# Substitutions in a minibinder against a phycobilisome protein

The target was a phycobilisome protein from Oscillatoriales.

Target sequence: MHPELLSLLETAEQRYLEPKEIELYRRHAASLNRRLQTYELLREQETNIFQAIADGLVKILPNESEQNLERCLKYWLLIVRYSATAMLINDLSYLQNRLQDWVKGFLETYETYQIDVQIYELLMQESTNHLSPDDLRLLEPVFQKAKDLIIPTETGNS

Starting minibinder: VSSRERRRRRAYARRLLVAIRRASRRFVEGGADWDDDDFIDELRELLDEFEEFLDEEDEIARRR

Predicted starting complex, target first:
Amino acid sequence: MHPELLSLLETAEQRYLEPKEIELYRRHAASLNRRLQTYELLREQETNIFQAIADGLVKILPNESEQNLERCLKYWLLIVRYSATAMLINDLSYLQNRLQDWVKGFLETYETYQIDVQIYELLMQESTNHLSPDDLRLLEPVFQKAKDLIIPTETGNS
Amino acid sequence: VSSRERRRRRAYARRLLVAIRRASRRFVEGGADWDDDDFIDELRELLDEFEEFLDEEDEIARRR
Repeated sequence: MHPELLSLLETAEQRYLEPKEIELYRRHAASLNRRLQTYELLREQETNIFQAIADGLVKILPNESEQNLERCLKYWLLIVRYSATAMLINDLSYLQNRLQDWVKGFLETYETYQIDVQIYELLMQESTNHLSPDDLRLLEPVFQKAKDLIIPTETGNS
Repeated sequence: VSSRERRRRRAYARRLLVAIRRASRRFVEGGADWDDDDFIDELRELLDEFEEFLDEEDEIARRR
């Protein structure tokens, strides 16, 4: 919950809202409603998106074991679900807290870099196919944050 | 609009915002599961009620 909403809630207990306060509340409510729409659509499209990712992944990486691909796909399902929650509540720190320690340890153990790069690229491509530009605008910050956490850049200077 | 009506409307707005906050917190604490259709429907219903409340406040503000 945004701290400004909590302050306005306390004000509403004391008096009628002024026009500027009503406008602020409307913007927050509209934002949450739009985020909820995007969350529901992503949930609805998850199977279609990830089936397409899996199909593409097998074609792009034909020499990877099916077990390795499946392990990474299960992982990215969780990453996408955590990202959707972070988008809904508008809080990137939620995503960092869920991903930072556990997922990084797993990724270092299993050397999944090439698979992760391909899954992310397929995720962005298939999200464009199944979601509107407005939906993607809400999801881009959280998907980019997940990419930054999961797929380390080899050099910070590129 | 009477004092009693104003107090009731403010209590209603607080209940809606508190319920939205509780619902959002419950969702965050529930982890990465999508499976809470009832929660999403409840949250959407509360948002609709909140927007109706804001419409009423806006009408009152225009009359003042």

All structures and binding effects described here were computed rather than measured, and may be mistaken.

## Trial 1: R10A

Modeling suggested that, upon R10A, the binder's affinity stayed about the same. The substitution removed a long, cationic side chain from helix 1, but neither version could be placed reliably on the target. The starting design remained the parent, the best design so far and the basis for the next trial.

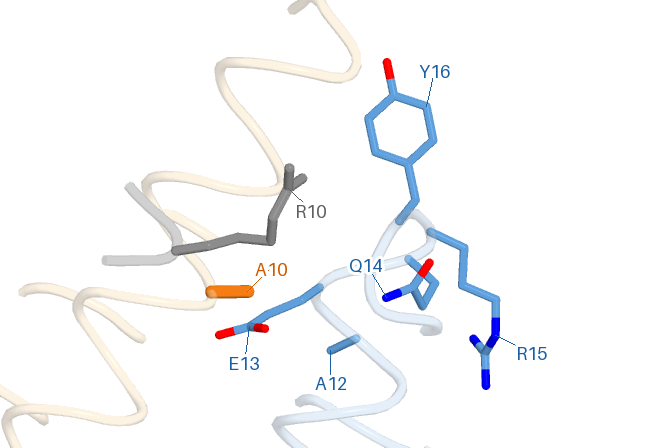
R10A, with the old side chain in gray, the new one in orange and target residues A12 through Y16 in blue. These views use one predicted model apiece and draw its polar contacts as dashes; the text follows the consensus of the predictions, so the two can differ.

## Trial 2: L47Q

L47Q against the parent gave the predicted advantage to the parent. A hydrophobic side chain in helix 2 became polar, which may have removed useful packing surface, although neither design had a dependable binding mode to show this.

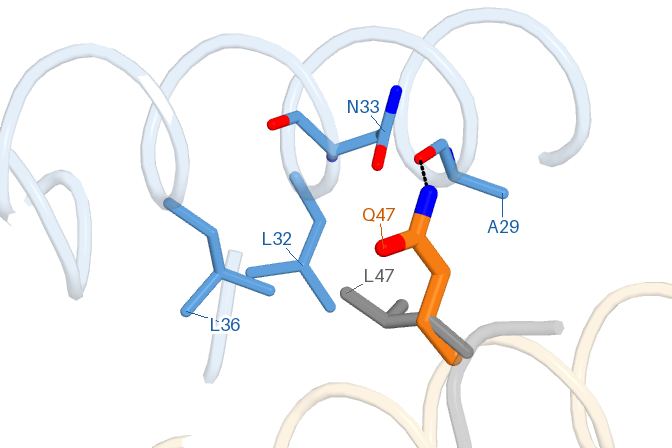
L47Q with target A29, L32, N33 and L36.

## Trial 3: R10Q

For the R10Q variant, computed binding was on a par with the parent's. A neutral amide in place of arginine left the binder's placement unresolved, and the substitution was not kept.

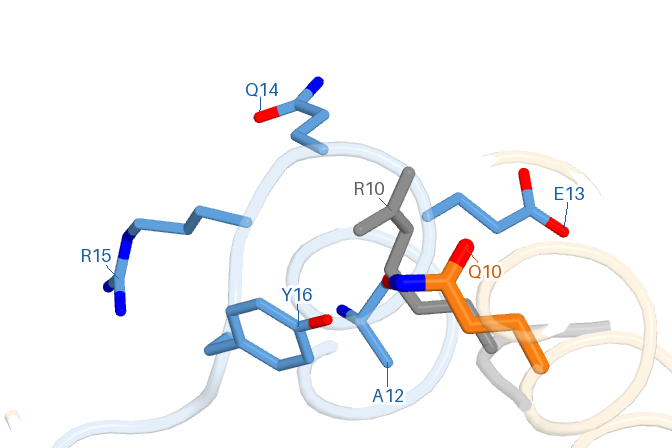
R10Q with target residues A12 through Y16.

## Trial 4: R10K/I40Y

Modeling indicated little change in affinity upon R10K/I40Y. Lysine preserved the charge in helix 1 and tyrosine added an aromatic ring to helix 2, but no well-defined complex emerged, and the parent stood.

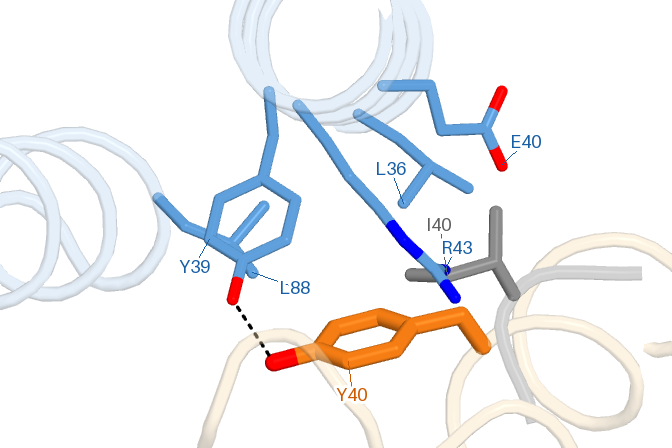
I40Y with target L36, Y39, E40, R43 and L88.

## Trial 5: R10S

R10S against the parent was a predicted tie. A small hydroxyl side chain left the binding mode as uncertain as before, so the starting design was retained.

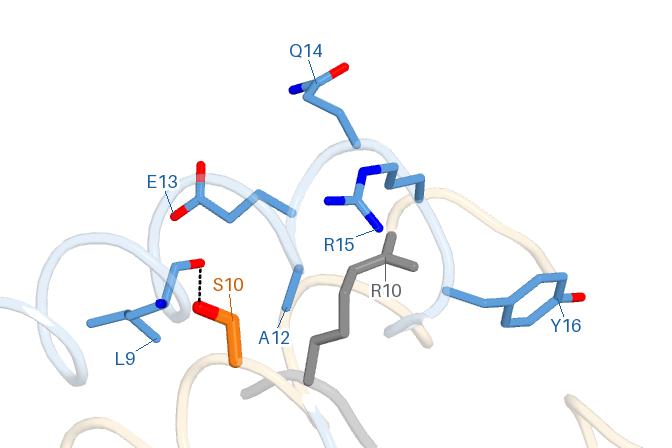
R10S with target L9 and A12 through Y16.

## Trial 6: A13L/D58E

For A13L/D58E, the predicted result was a large gain in binding over the parent. The binder now took up a definite position. In helix 1, L13 packed against target L9 and Y25. In helix 2, E58 lay against target I22 and formed a salt bridge with target R26.

Leucine plausibly reached a hydrophobic patch that alanine could not, while glutamate's extra methylene may have helped both packing and ion pairing. Neither substitution was tried alone, so the credit belonged to the pair. This variant became the parent.

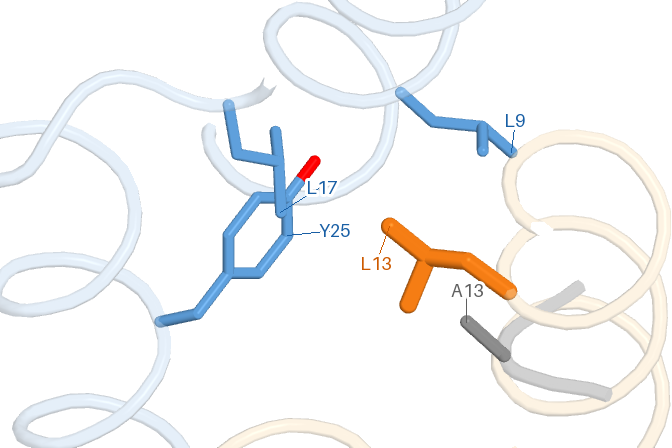
A13L with target L9, L17 and Y25.

## Trial 7: F53W

Modeling suggested that the binder lost affinity upon F53W. In helix 2, F53 had only grazed target L17, and tryptophan found no lasting contact. Binder D36 also lost its packing and hydrogen bond with target Y39 and its salt bridge with target R43. The larger ring may have disturbed how the binder sat.

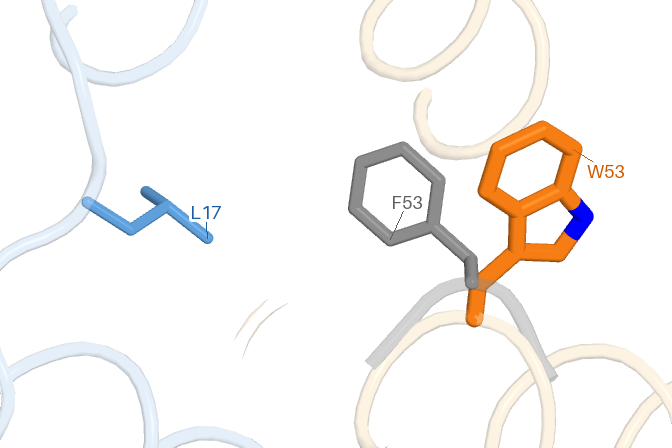
F53W with target L17.

## Trial 8: R44M/E51R

Between R44M/E51R and the parent, predicted binding strongly favored the parent. Two salt bridges had held helix 2, from R44 to target E40 and from E51 to target R26, whereas the variant had no reliable placement. Methionine could not form the first ion pair, and arginine would set like charges together at the second. Either change could have driven the loss.

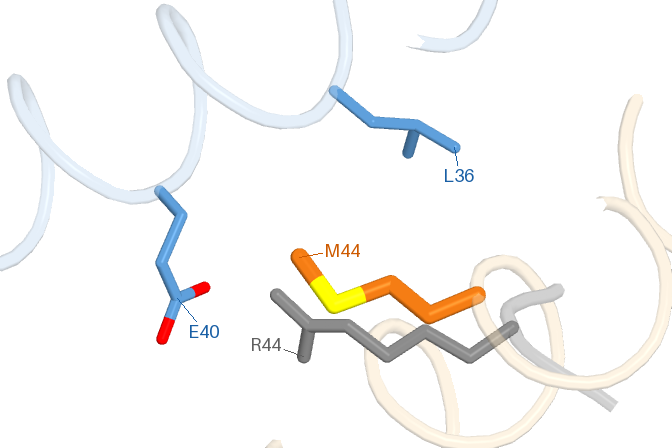
R44M with target L36 and E40.

## Trial 9: R21K/E57Y

For R21K/E57Y, computed binding fell far below the parent's. R21 in helix 1 had rested on target M1 and L6, and E57 in helix 2 on target L17 and I22. The variant no longer settled into a defined complex. Lysine's shorter reach or tyrosine's bulk may have been responsible, but their effects could not be separated.

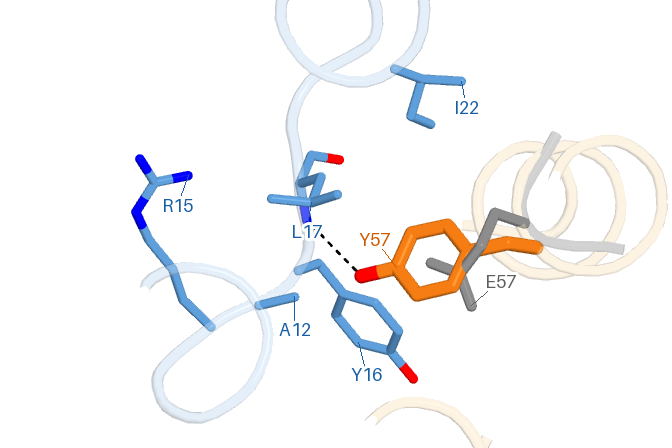
E57Y with target A12, R15, Y16, L17 and I22.

## Trial 10: I20L/D55L

Upon I20L/D55L, the binder was predicted to lose affinity. In helix 1, I20 had only brushed target L32, while L20 packed against target M1 and L6. In helix 2, D55 had formed a salt bridge with target R26, while L55 found no steady partner.

The binder shifted, gaining contacts with target L42 and the L17 backbone, among others, as its R10 let go of target A12 and R15. The added packing perhaps failed to repay the lost ion pair, though neither substitution was isolated.

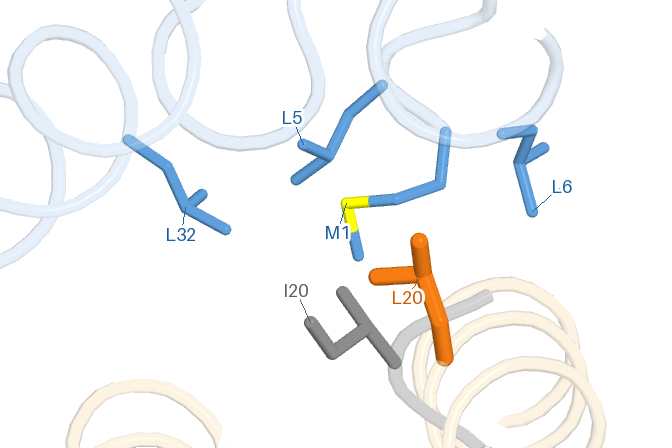
I20L with target M1, L5, L6 and L32.

## Trial 11: L54W

L54W against the parent gave the parent a large predicted advantage. L54 in helix 2 had fitted against target Y25 and R26, and with tryptophan there the binder could not be positioned with confidence. The site probably had room for leucine but not for a rigid indole.

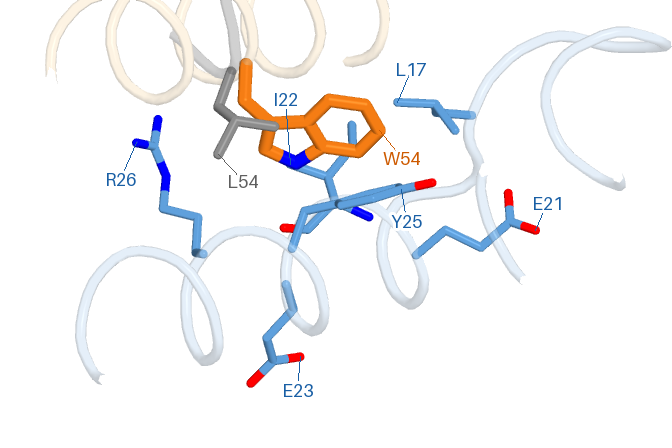
L54W, with the variant laid onto the parent's pose, near target I22, Y25 and R26.

## Trial 12: E57D

For the E57D variant, the modeled result was weaker binding than the parent's. E57 had packed against target L17 and I22. Aspartate met target Y16 and I22 and hydrogen-bonded to the backbone of target L17.

The binder moved, and despite new contacts elsewhere, its L13 lost target Y25 and its R10 lost target A12 and R15. With the charge unchanged, side-chain length seemed to matter here.

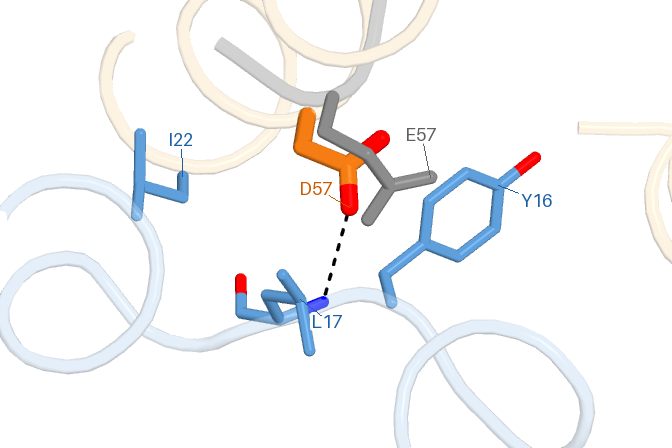
E57D with target Y16, L17 and I22.

## Trial 13: I60Q

Modeling pointed to lower affinity upon I60Q. Both side chains, near the end of helix 2, lay against target Y16, but a polar amide was probably a poorer match for that ring. Contacts formed elsewhere, including binder F27 with target L88, while binder L13 and D36 parted from target Y25 and Y39, respectively.

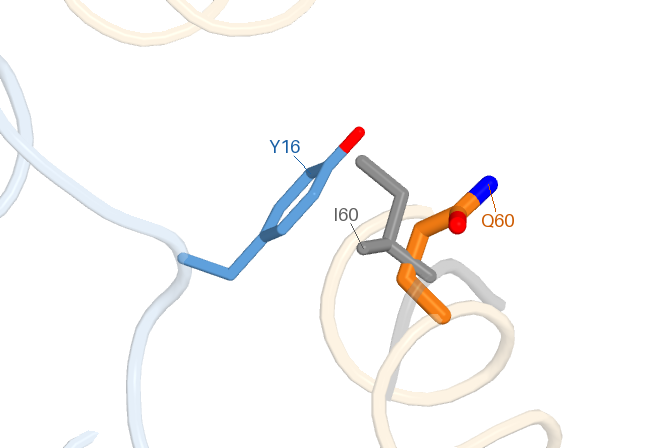
I60Q with target Y16.

## Trial 14: W34Y

W34Y and the parent were about even in predicted binding. W34, in the loop between the binder's helices, had nestled among target Y39, R43, E46, R81 and A84, with a hydrogen bond to E46. Tyrosine made no persistent contact, and salt bridges from binder R14 to target E13 and binder E51 to target R26 also disappeared. The contacts did not explain the tie, and the parent was kept.

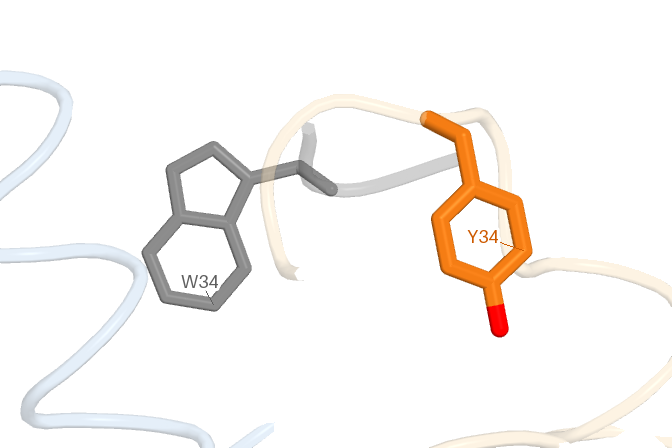
W34Y, with the parent laid onto the variant's pose and no target residue near enough to draw.

## Trial 15: R10A

For R10A, now alongside A13L/D58E, the predicted result was a large gain over the parent. Arginine had packed against target A12 and E13 and hydrogen-bonded to the backbone of target R15. Alanine kept only the packing. Binder R6 gained a hydrogen bond to the backbone of target A12, and binder W34 added packing with target L42 and a backbone hydrogen bond to target R43. Contacts with target L6, Y82 and T85 lapsed.

A small, helix-favoring residue may have let helix 1 sit more comfortably. Alanine, glutamine and serine had made little difference in the starting design, perhaps because there was then no settled interface to refine. This variant became the parent.

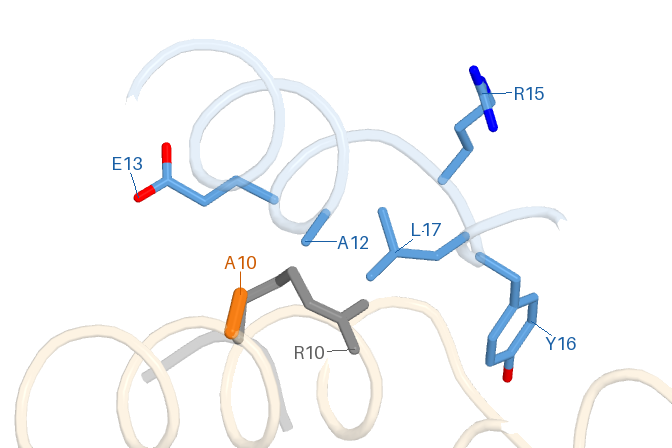
R10A with target A12, E13, R15, Y16 and L17.

## Trial 16: A61Q

Modeling suggested that affinity dropped sharply upon A61Q. At the end of helix 2, A61 had lightly touched target L17, P19 and I22, whereas glutamine packed against P19. Some packing appeared elsewhere, but the backbone of binder E51 lost its hydrogen bond to target R26. A longer, polar side chain probably fitted poorly against this nonpolar patch.

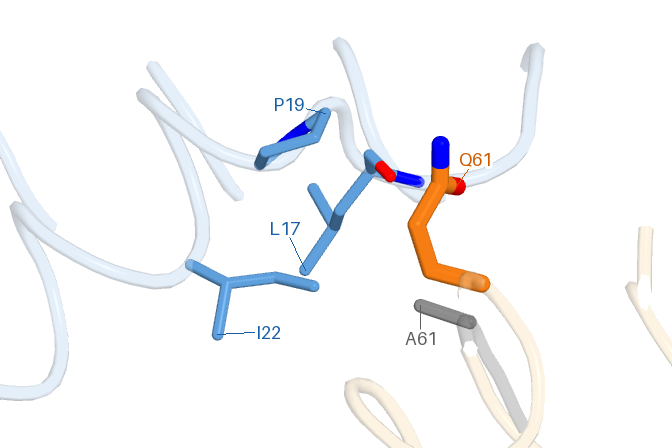
A61Q with target L17, P19 and I22.

## Trial 17: S24L

S24L against the parent gave the predicted advantage to the variant. Both serine and leucine at this helix 1 position made only glancing contact with target I89, so the contacts did not account for the gain. Leucine may have stabilized the helix or better suited nonpolar surroundings. The substitution was kept.

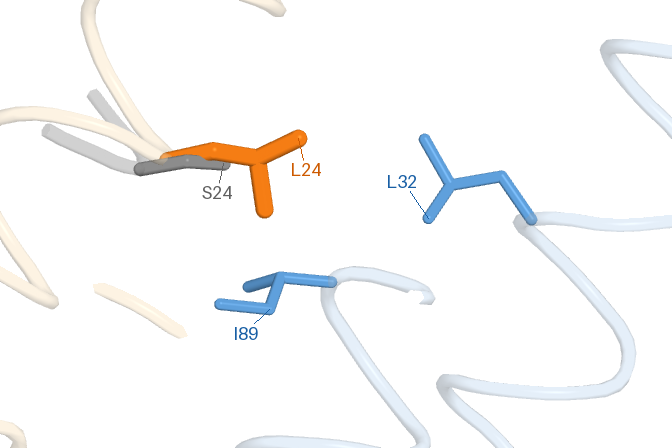
S24L with target L32 and I89.

## The R10A/A13L/S24L/D58E design

The best design of the series carried R10A/A13L/S24L/D58E. It ranked far above the starting design in predicted binding, and its interface was modeled with confidence.

Final sequence: VSSRERRRRAAYLRRLLVAIRRALRRFVEGGADWDDDDFIDELRELLDEFEEFLDEEEEIARRR

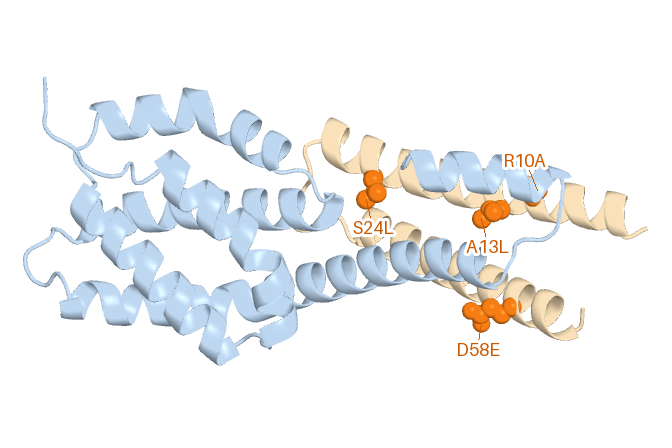
The whole final complex, with the target in pale blue, the binder in pale orange and the side chains of R10A/A13L/S24L/D58E as orange spheres.

## What the predictions favored for this target

In binder helix 1, the predictions favored a small residue at position 10 against target A12 and E13, and leucine at 24. Leucine at 13, against target L9 and Y25, was favored jointly with glutamate at 58. In the loop, W34 made extensive contacts, although tyrosine ranked about as well.

Helix 2 carried a hydrophobic strip, with I40, L43, L47, F50 and L54 lying along the target surface from Y25 to E40. Complementary charges bordered it: binder D55 and E58 paired with target R26, binder D37 with target R43, and binder R44 with target E40. Toward the helix end, the models preferred glutamate to aspartate at 57, a nonpolar residue at 60 against target Y16, and alanine at 61.

The changes to avoid, by these predictions, were tryptophan at binder position 53 or 54 and glutamine at 47, 60 or 61. R21K/E57Y also fared poorly, as did both double substitutions that removed an acidic partner of target R26.